Mutating a minibinder against a bacterial DUF5606 protein

The target was a bacterial DUF5606 domain-containing protein.

Target sequence: MLKGIIAISGQPGLYKMVAEAKNNIIVESLDTGKRMPAYSTTKISALEDIAIYTDVADVPLKEVFQKISEKENGGETISHKSSADKLKNYFGEILPDYDRDRVYVSDIKKVLLWYNILHEKEMLDFSEEEETDEPQGEDTGETSEQ

Starting minibinder: QSEFEEFERLDRFGGNFGFFTDEEIIEDIEERYELAYRRHRRLARRRGLEGEALARRVMRMLRVLYRYLRRRFRGRYPSAIRYYLRRFLRRARQ

In silico complex, binder last:
Amino acid sequence: MLKGIIAISGQPGLYKMVAEAKNNIIVESLDTGKRMPAYSTTKISALEDIAIYTDVADVPLKEVFQKISEKENGGETISHKSSADKLKNYFGEILPDYDRDRVYVSDIKKVLLWYNILHEKEMLDFSEEEETDEPQGEDTGETSEQ
Amino acid sequence: QSEFEEFERLDRFGGNFGFFTDEEIIEDIEERYELAYRRHRRLARRRGLEGEALARRVMRMLRVLYRYLRRRFRGRYPSAIRYYLRRFLRRARQ
């Protein structure tokens, strides 16, 4: 689930937005759990808004992560430090039609690193985020099973 | 919409280079010039440009990328940004 997950320019790793202040936002590192301010002059990217260019239609990052997970049987993916040729070949297996003129090797590295971060944190659940409809508020549906 | 904004839009991942070494960033800079060269040469040819007009259009876009990269990296890597500009300008003139 990518909701609330952000990347911050110049900062390694991934964060989630915790609060908004007047001149900054407060973010929490997924790696350390530490909270810190992030200033509005820094470019912030929400992972849920990222899509990969292809020859046909852009593919949302969530779907890319799903394809990686399927290929790796729910395990981690290859290292983002692999050679450029290995990274491009691997990504071509995930998205055969990815736009090689608009997708940088550095973009591929970020996708693979982010996948492994989220995988390690057990935040890659492709079934749950489809719905905002949670029956839990009214004690119906799924909770009746337990 | 300016050509400068085009390069900004291609930078979808927010330029998150916090885990890259300097060498990896320099390789990324070269790749950005390579892809800009290929893309804008292809687009200019589709518009019917040839010879000197084609070269001038591609070189113009490479210079726009140069300005974007200087701003993007906040003055870091000036030698690499300039070196690859010069290399790709020569390639475009051929």
């Amino acid at each position: 689930m990518l909701k609330g997950i952000i990347a911050i320019s110049g900062q390694p790793g991934l964060y989630k937005m915790v609060a908004e202040a007047k001149n900054n936002i407060i973010v929490e590192s997924l790696d350390t759990g530490k909270r810190m301010p992030a200033y509005s002059t820094t470019k912030i990217s929400a992972l849920e808004d990222i899509a990969i260019y292809t020859d046909v239609a852009d593919v949302p990052l969530k779907e890319v992560f799903q394809k990686i997970s399927e290929k790796e049987n729910g395990g981690e993916t290859i290292s983002h430090k692999s050679s450029a040729d290995k990274l491009k070949n691997y990504f071509g297996e995930i998205l055969p039609d990815y736009d090689r003129d608009r997708v940088y090797v550095s973009d591929i590295k970020k996708v693979l690193l982010w996948y492994n971060i989220l995988h390690e944190k057990e935040m890659l659940d492709f079934s749950e985020e489809e719905e905002t409809d949670e029956p839990q508020g009214e004690d119906t549906g799924e909770t009746s099973e337990q | 919409q300016s050509e400068f904004e085009e390069f900004e839009r291609l930078d979808r991942f927010g330029g998150n280079f916090g885990f890259f070494t300097d060498e990896e960033i320099i390789e990324d800079i070269e790749e950005r010039y390579e892809l800009a060269y290929r893309r804008h040469r292809r687009l200019a040819r589709r518009r019917g440009l040839e010879g000197e007009a084609l070269a001038r259009r591609v070189m113009r876009m490479l210079r726009v990328l140069y300005r974007y990269l200087r701003r993007r990296f906040r003055g870091r890597y000036p030698s690499a940004i300039r070196y690859y500009l010069r290399r790709f300008l020569r390639r475009a003139r051929q």

All structures and binding effects described here were computed, and none was checked by experiment.

The first candidate was p.Arg12Leu/p.Asn16Asp/p.Glu31Gln. In the binder's loop, Arg12 had engaged target Ala51, Tyr53 and Asp58, and Asn16 target Gln11 and Lys110. Glu31, on helix 2, had rested against target Tyr104 and hydrogen bonded to the Val105 backbone. Predicted affinity fell sharply. No reliable pose emerged, so lost polar contacts were only a possible cause.

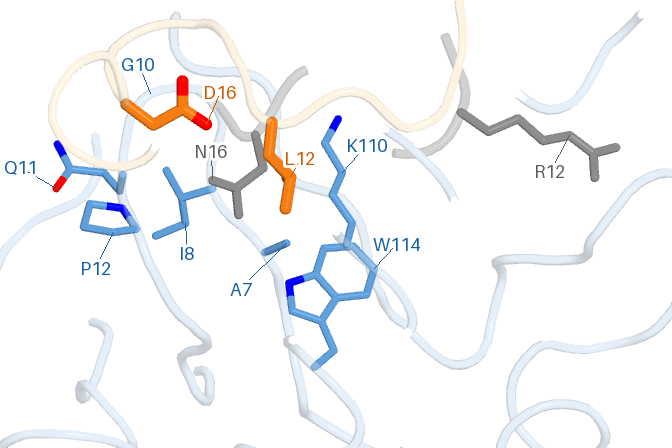
Mutations p.Arg12Leu/p.Asn16Asp are overlaid on the earlier pose, with old side chains gray, new ones orange, and target residues including Gln11, Lys110 and Trp114 blue. Throughout, dashed lines are the polar contacts of just the one model drawn; only those that persist from model to model count as bonds in the text.

Next, p.Arg12Pro/p.Thr21Asp changed the arginine that paired with target Asp58 and a loop threonine with no lasting target contact. The candidate came out behind in the prediction. Its placement was uncertain, though proline may have restricted the loop's shape.

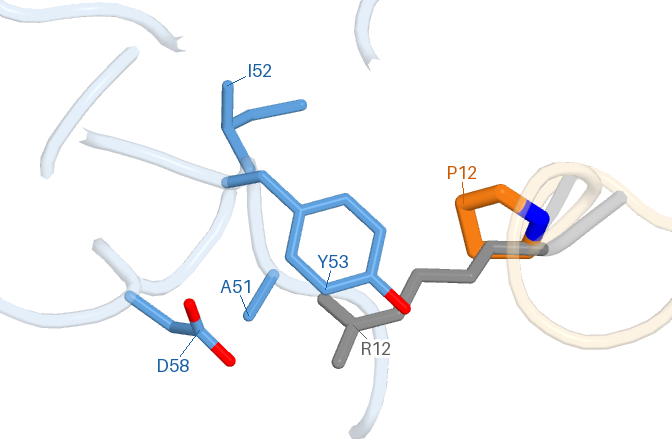
Mutation p.Arg12Pro is shown with target Ala51, Ile52, Tyr53 and Asp58.

In p.Gly15Glu/p.Gly18Tyr, two loop glycines gained side chains. Gly15 had brushed target Ser9, Gly10 and Lys110, and Gly18 target Gly10 and Pro12. The predicted effect was strongly negative. There was no dependable pose, and those faint original contacts did not explain the drop.

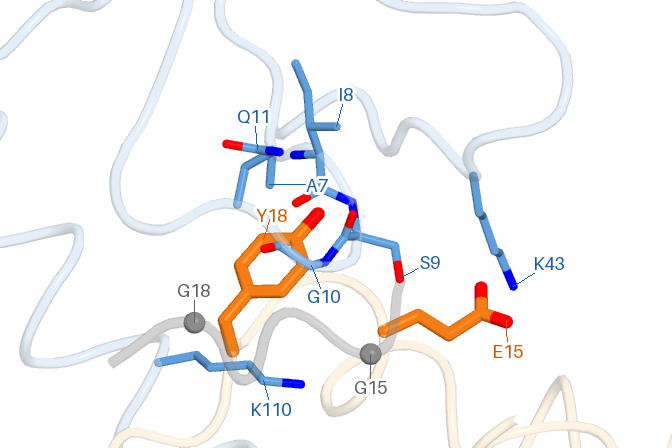
Mutations p.Gly15Glu/p.Gly18Tyr are laid over the earlier pose near target Ser9, Gly10, Lys43 and Lys110.

Candidate p.Gly14Arg/p.Phe20His/p.Leu35Ala spanned the loop and helix 2. The Gly14 backbone had hydrogen bonded to target Ser9, Phe20 had lain against target Ser106, Lys109 and Lys110, and Leu35 against target Asp101 and Tyr104. The set was predicted to be very damaging. It could not be placed confidently, but crowding at position 14 or reduced nonpolar packing could have contributed.

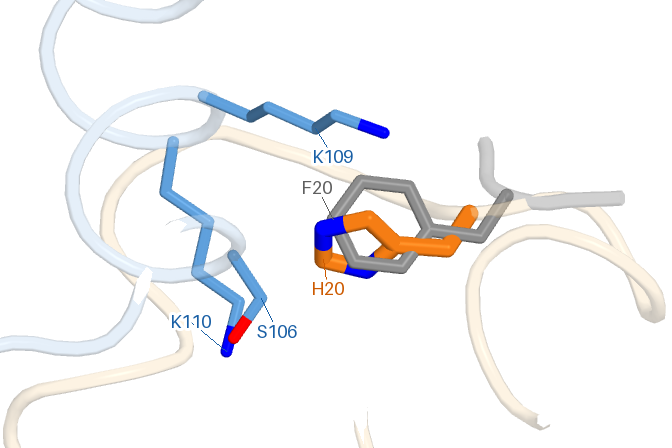
Mutation p.Phe20His is superimposed on the earlier pose beside target Ser106, Lys109 and Lys110.

With p.Arg12Leu/p.Gly15Glu, the binder exchanged the arginine beside target Tyr53 and Asp58 and the glycine near target Ser9. Predicted affinity fell. Without a trustworthy pose, one could only infer that this version of the loop relied on the arginine's polar contacts.

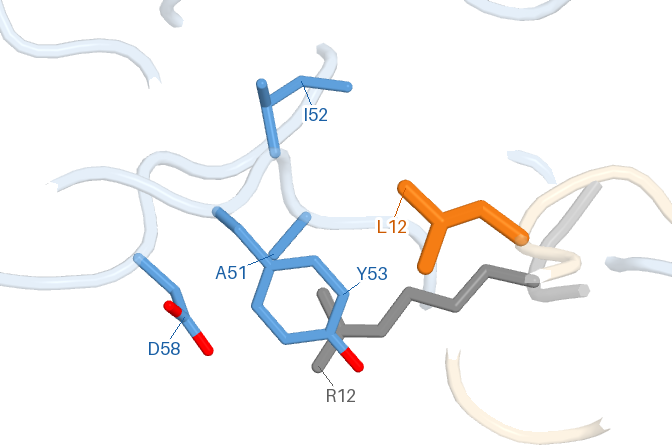
Target Ala51, Ile52, Tyr53 and Asp58 are drawn around p.Arg12Leu.

Then came p.Arg12Pro/p.Glu31Asp/p.Leu35Asn, altering the loop's link to target Asp58 and two helix residues that touched target Tyr104. It came out far behind in the prediction. The binding mode was unresolved, and disturbing loop and helix together may have left too little to orient the binder.

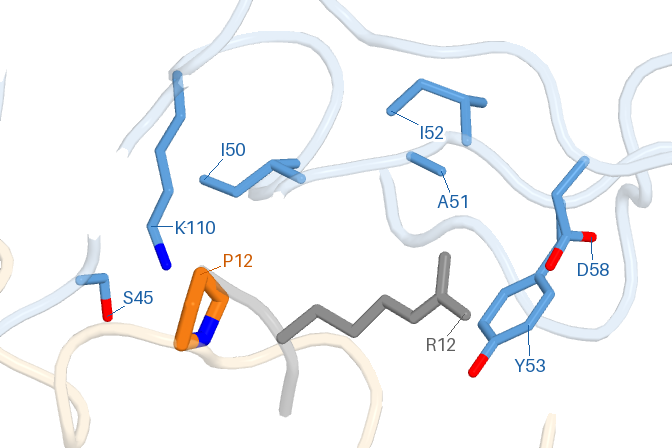
Mutation p.Arg12Pro appears with target residues including Ser45, Ile50, Tyr53 and Asp58.

The next candidate was p.Phe13Leu/p.Asn16Ile/p.Arg39Ser. Binder Phe13 had occupied a largely hydrophobic pocket formed by target Ile50, Ile52, Asp107, Lys110, Val111 and Trp114. Asn16 had hydrogen bonded to the target's Gln11 backbone, and Arg39, on helix 2, had sat near the like charge of target Arg102. Predicted affinity dropped steeply. No convincing pose remained, and any relief from repulsion was apparently outweighed.

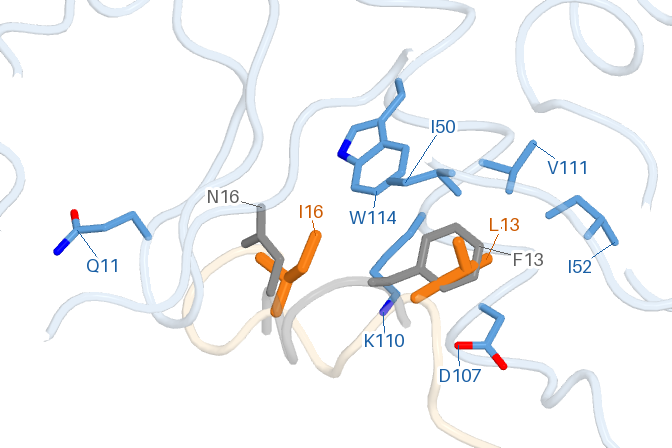
Mutations p.Phe13Leu/p.Asn16Ile are shown among target Gln11, Ile50, Ile52, Val111 and Trp114.

In p.Arg12Tyr/p.Phe17Tyr/p.Glu31Leu, the partners of target Asp58 and Val105 changed along with loop residue Phe17, which had grazed target Ser106 and Lys110. The predicted effect was heavily negative. The new contacts were uncertain, but a leucine side chain could not have kept the glutamate's hydrogen bond.

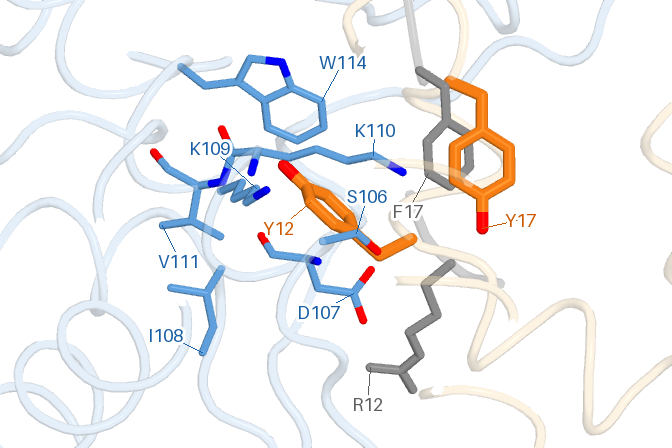
Mutations p.Arg12Tyr/p.Phe17Tyr are overlaid on the earlier pose with target Ser106 through Val111 and Trp114.

Candidate p.Arg12Gln/p.Arg32Lys/p.Arg38Val replaced three arginines. Arg12 had paired with target Asp58, while on helix 2, Arg32 had leaned on target Tyr104 and Arg38 had just reached target Asp101. This was predicted to be severely damaging. No settled pose was available, though the missing salt bridge was a plausible contributor.

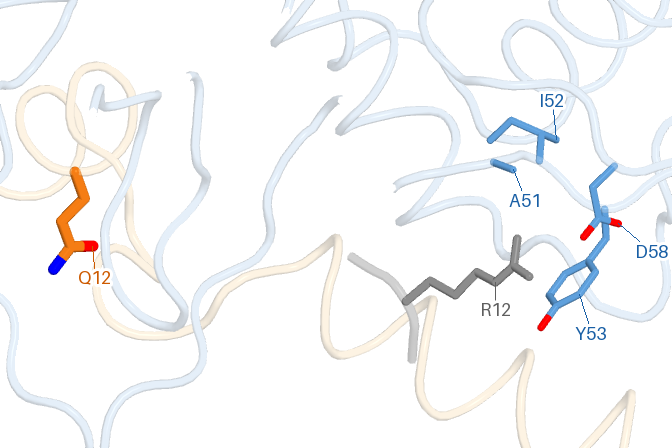
Mutation p.Arg12Gln is placed on the earlier pose beside target Ala51, Ile52, Tyr53 and Asp58.

The loop mutations p.Gly18Tyr/p.Phe19Asp followed. Gly18 had skimmed target Gly10 and Pro12, and Phe19 had pressed against target His80, Lys110 and Leu113. Predicted affinity rose, and this replaced the starting sequence as the working design. Binder Tyr18 rested on target Pro12 and the Asp19 backbone hydrogen bonded to target Lys81. Binder Asn16 lost its packing against target Lys110, which now had binder Arg72 nearby. Aromatic rings pack well against proline, and an acid may have suited the lysine-rich surface, but neither mutation was tested alone.

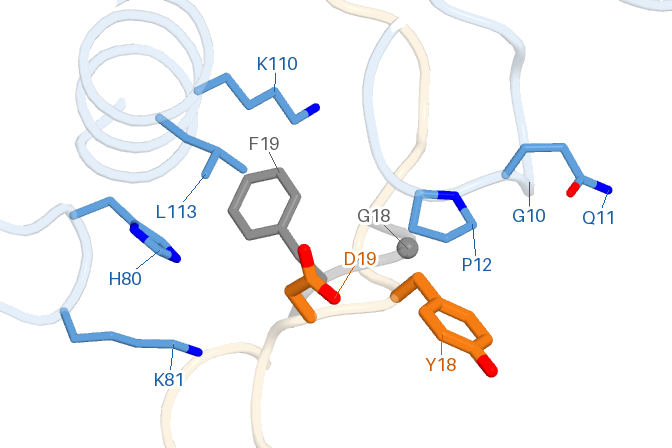
Mutations p.Gly18Tyr/p.Phe19Asp appear with target Pro12, His80, Lys81, Lys110 and Leu113.

On that background came p.Arg9His/p.Arg12Ile/p.Glu31Ile. Arg9, on helix 1, had lightly touched target Tyr53, Arg12 had still engaged target Ala51, Tyr53 and Asp58, and Glu31 target Tyr104 and Val105. The candidate came out far behind in the prediction. It had no reliable pose, and again the loss of polar anchors was a possible reason.

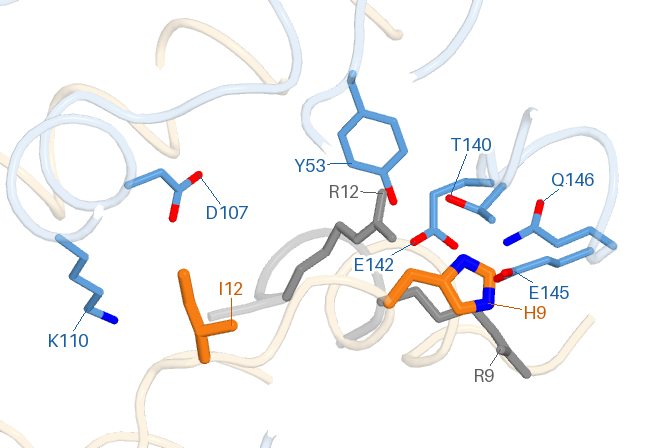
Mutations p.Arg9His/p.Arg12Ile are laid over the earlier pose with target residues including Tyr53, Asp107 and Lys110.

Candidate p.Phe13Leu/p.Gly15Glu/p.Leu35Phe changed the pocket phenylalanine, the glycine near target Ser9, and the leucine on target Asp101 and Tyr104. The predicted effect was positive, making it the working design. Binder Leu13 stayed in the pocket without reaching target Ile52 or Val111. Glu15 formed a salt bridge with target Lys43 and, like binder Arg74, hydrogen bonded to target Ser9. Phe35 spread across target Arg100 through Tyr104, while binder Arg39 stopped packing against target Arg102. The charge pair and broader aromatic contact may have offset a less filled pocket. Since Leu13 and Glu15 had both appeared in losing candidates, context probably mattered.

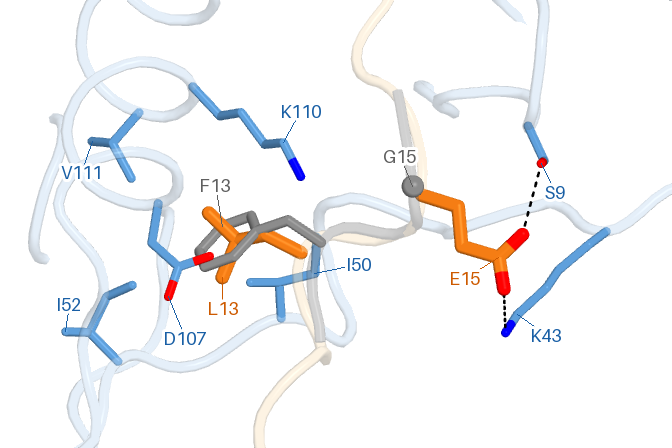
Mutations p.Phe13Leu/p.Gly15Glu are shown with target Ser9, Lys43, Ile50, Ile52 and Val111.

Next was p.Arg12Leu/p.Ala53Glu/p.Met61Tyr. By now binder Arg12 only grazed target Ser45, Ile50 and Tyr53, and the two helix 3 residues had no consistent target contact. Predicted affinity declined. Leu12 lay against target Tyr53, while the other two stayed off the interface. The contacts did not explain the loss, which might have arisen within the binder's own fold.

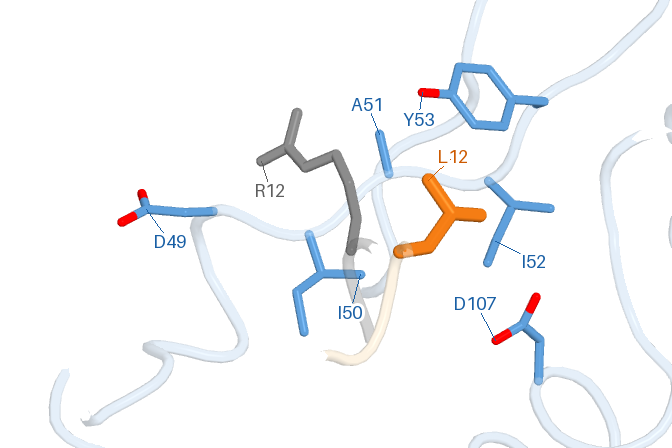
Mutation p.Arg12Leu is drawn beside target Asp49 through Tyr53 and Asp107.

In p.Leu13Phe/p.Glu31Asp, the outgoing leucine had touched target Ile50, Asp107, Lys110 and Trp114, and the glutamate target Tyr104 and Val105. The pair was predicted to be highly damaging. Phe13 regained target Ile52 and Val111, whereas Asp31 kept the hydrogen bond to target Val105 but lost Tyr104. The shorter acid was the likelier cause, perhaps because it could not reach both partners, though it was not tested separately.

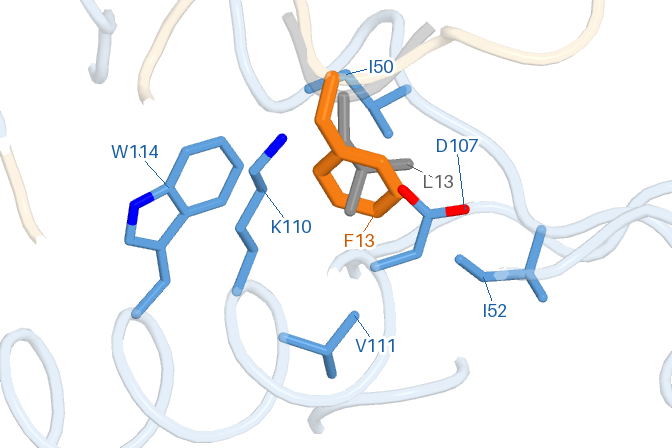
Target Ile50, Ile52, Asp107, Lys110, Val111 and Trp114 surround p.Leu13Phe.

Candidate p.Glu15Gln/p.Phe35Leu replaced the acid bound to target Ser9 and Lys43 and the ring covering target Arg100 through Tyr104. It came out behind in the prediction. Gln15 made only glancing contacts, and Leu35 reached just target Asp101 and Tyr104. Other contacts shifted too, with binder Arg74 losing its bond to target Ser9. This suggested that the charge, the ring or both had been useful.

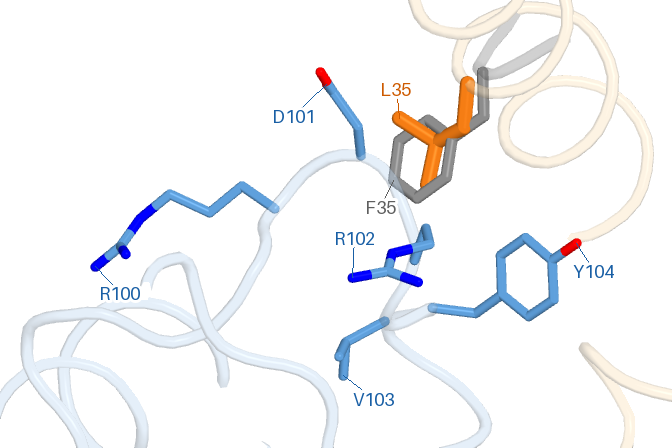
Mutation p.Phe35Leu is shown against target Arg100 through Tyr104.

With p.Arg12Ala/p.Gly14Trp/p.Tyr18His, all changes lay in the loop. Arg12 had brushed target Ser45, Ile50 and Tyr53, the Gly14 backbone had hydrogen bonded to target Lys110, and Tyr18 had covered target Pro12. Predicted affinity fell a long way. Ala12 scarcely reached target Ser45, Trp14 lay against target Ser106 and Lys110 without the backbone bond, and His18 had no stable partner. Binder Arg9 and Arg74 also lost hydrogen bonds, although Arg38 gained a salt bridge to target Asp101. Bulk at position 14 may have displaced the loop, compounding the lost tyrosine contact.

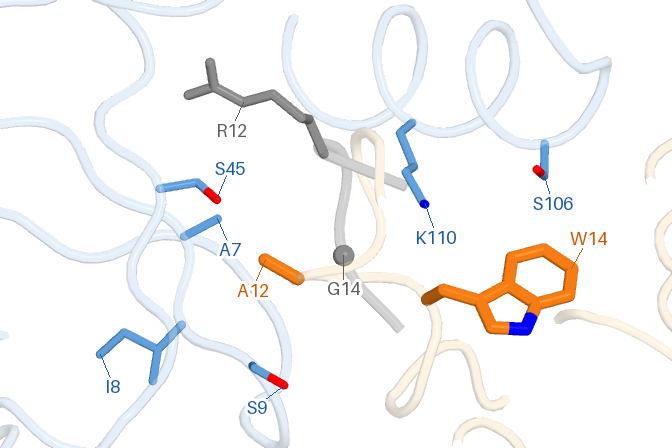
Mutations p.Arg12Ala/p.Gly14Trp appear near target Ser9, Ser45, Ser106 and Lys110, with the old binder laid onto the new pose.

Candidate p.Arg12Leu/p.Leu13Phe/p.Ala55Glu changed the arginine loosely touching target Tyr53, the pocket leucine, and a helix 3 alanine with no regular target contact. It was predicted to be advantageous and became the working design. Leu12 settled against target Ile52 and Tyr53, and Phe13 again reached target Ile52 and Val111. Binder Arg74 lost its bond to target Ser9 and approached the like charge of target Lys43. The adjacent hydrophobic residues may have covered this patch better together, although each had appeared in losing candidates and an indirect effect of Glu55, still off the interface, could not be excluded.

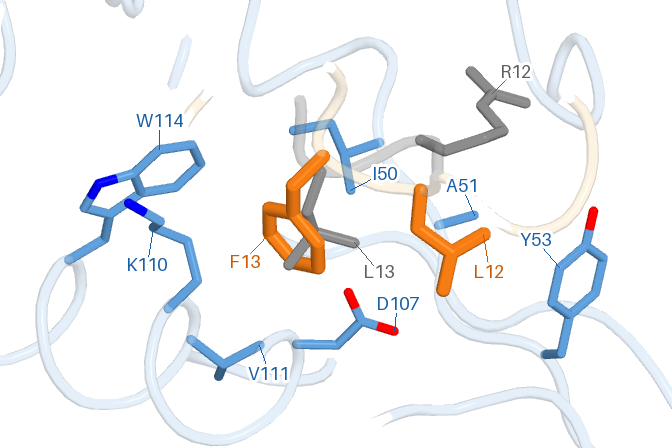
Mutations p.Arg12Leu/p.Leu13Phe are shown with target Ile50, Tyr53, Val111 and Trp114.

That candidate was the best overall and came out far ahead of the start in the prediction, with a confidently modeled interface. It carried p.Arg12Leu/p.Gly15Glu/p.Gly18Tyr/p.Phe19Asp/p.Leu35Phe/p.Ala55Glu.

Final minibinder: QSEFEEFERLDLFGENFYDFTDEEIIEDIEERYEFAYRRHRRLARRRGLEGEALERRVMRMLRVLYRYLRRRFRGRYPSAIRYYLRRFLRRARQ

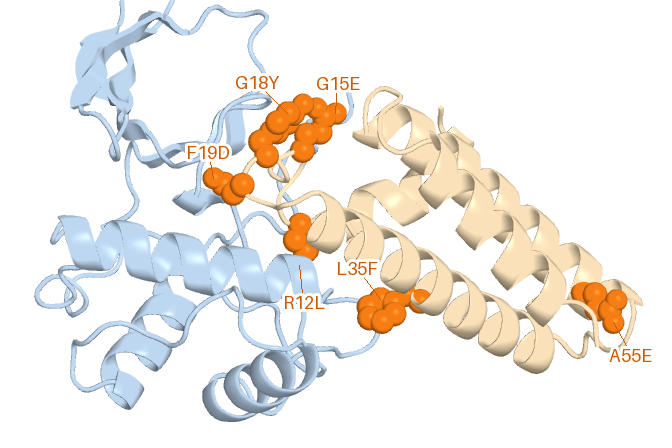
The final complex is shown with the target pale blue, the binder pale orange, and side chains that differ from the start as orange spheres.

The predictions favored a binder that gripped the target with both its loop and helix 2, although every preference was inferred from combined mutations. In the loop, they favored hydrophobic Leu12 and Phe13 on the target patch around Ile52, Tyr53 and Trp114, an acid at 15 for target Ser9 and Lys43, and tyrosine at 18 near target Gly10 and Pro12. An acid at 19 ended up paired with target Lys110, against which binder Phe20 also packed. On helix 2, they favored a broad aromatic side chain at 35 and a full-length glutamate at 31 for target Tyr104 and Val105. Binder Glu24, Asp28, Arg32 and Arg42 retained their contacts with target Lys109, Ser106, Tyr104 and Asp101, respectively.

The predictions argued against replacing binder Glu31 or putting a large residue in place of Gly14, since every candidate that did so fell far behind. They also disfavored the candidates that removed binder Arg12 while it still paired with target Asp58. Leucine there came out ahead only after that bridge had faded, in a design that also had phenylalanine in the neighboring pocket.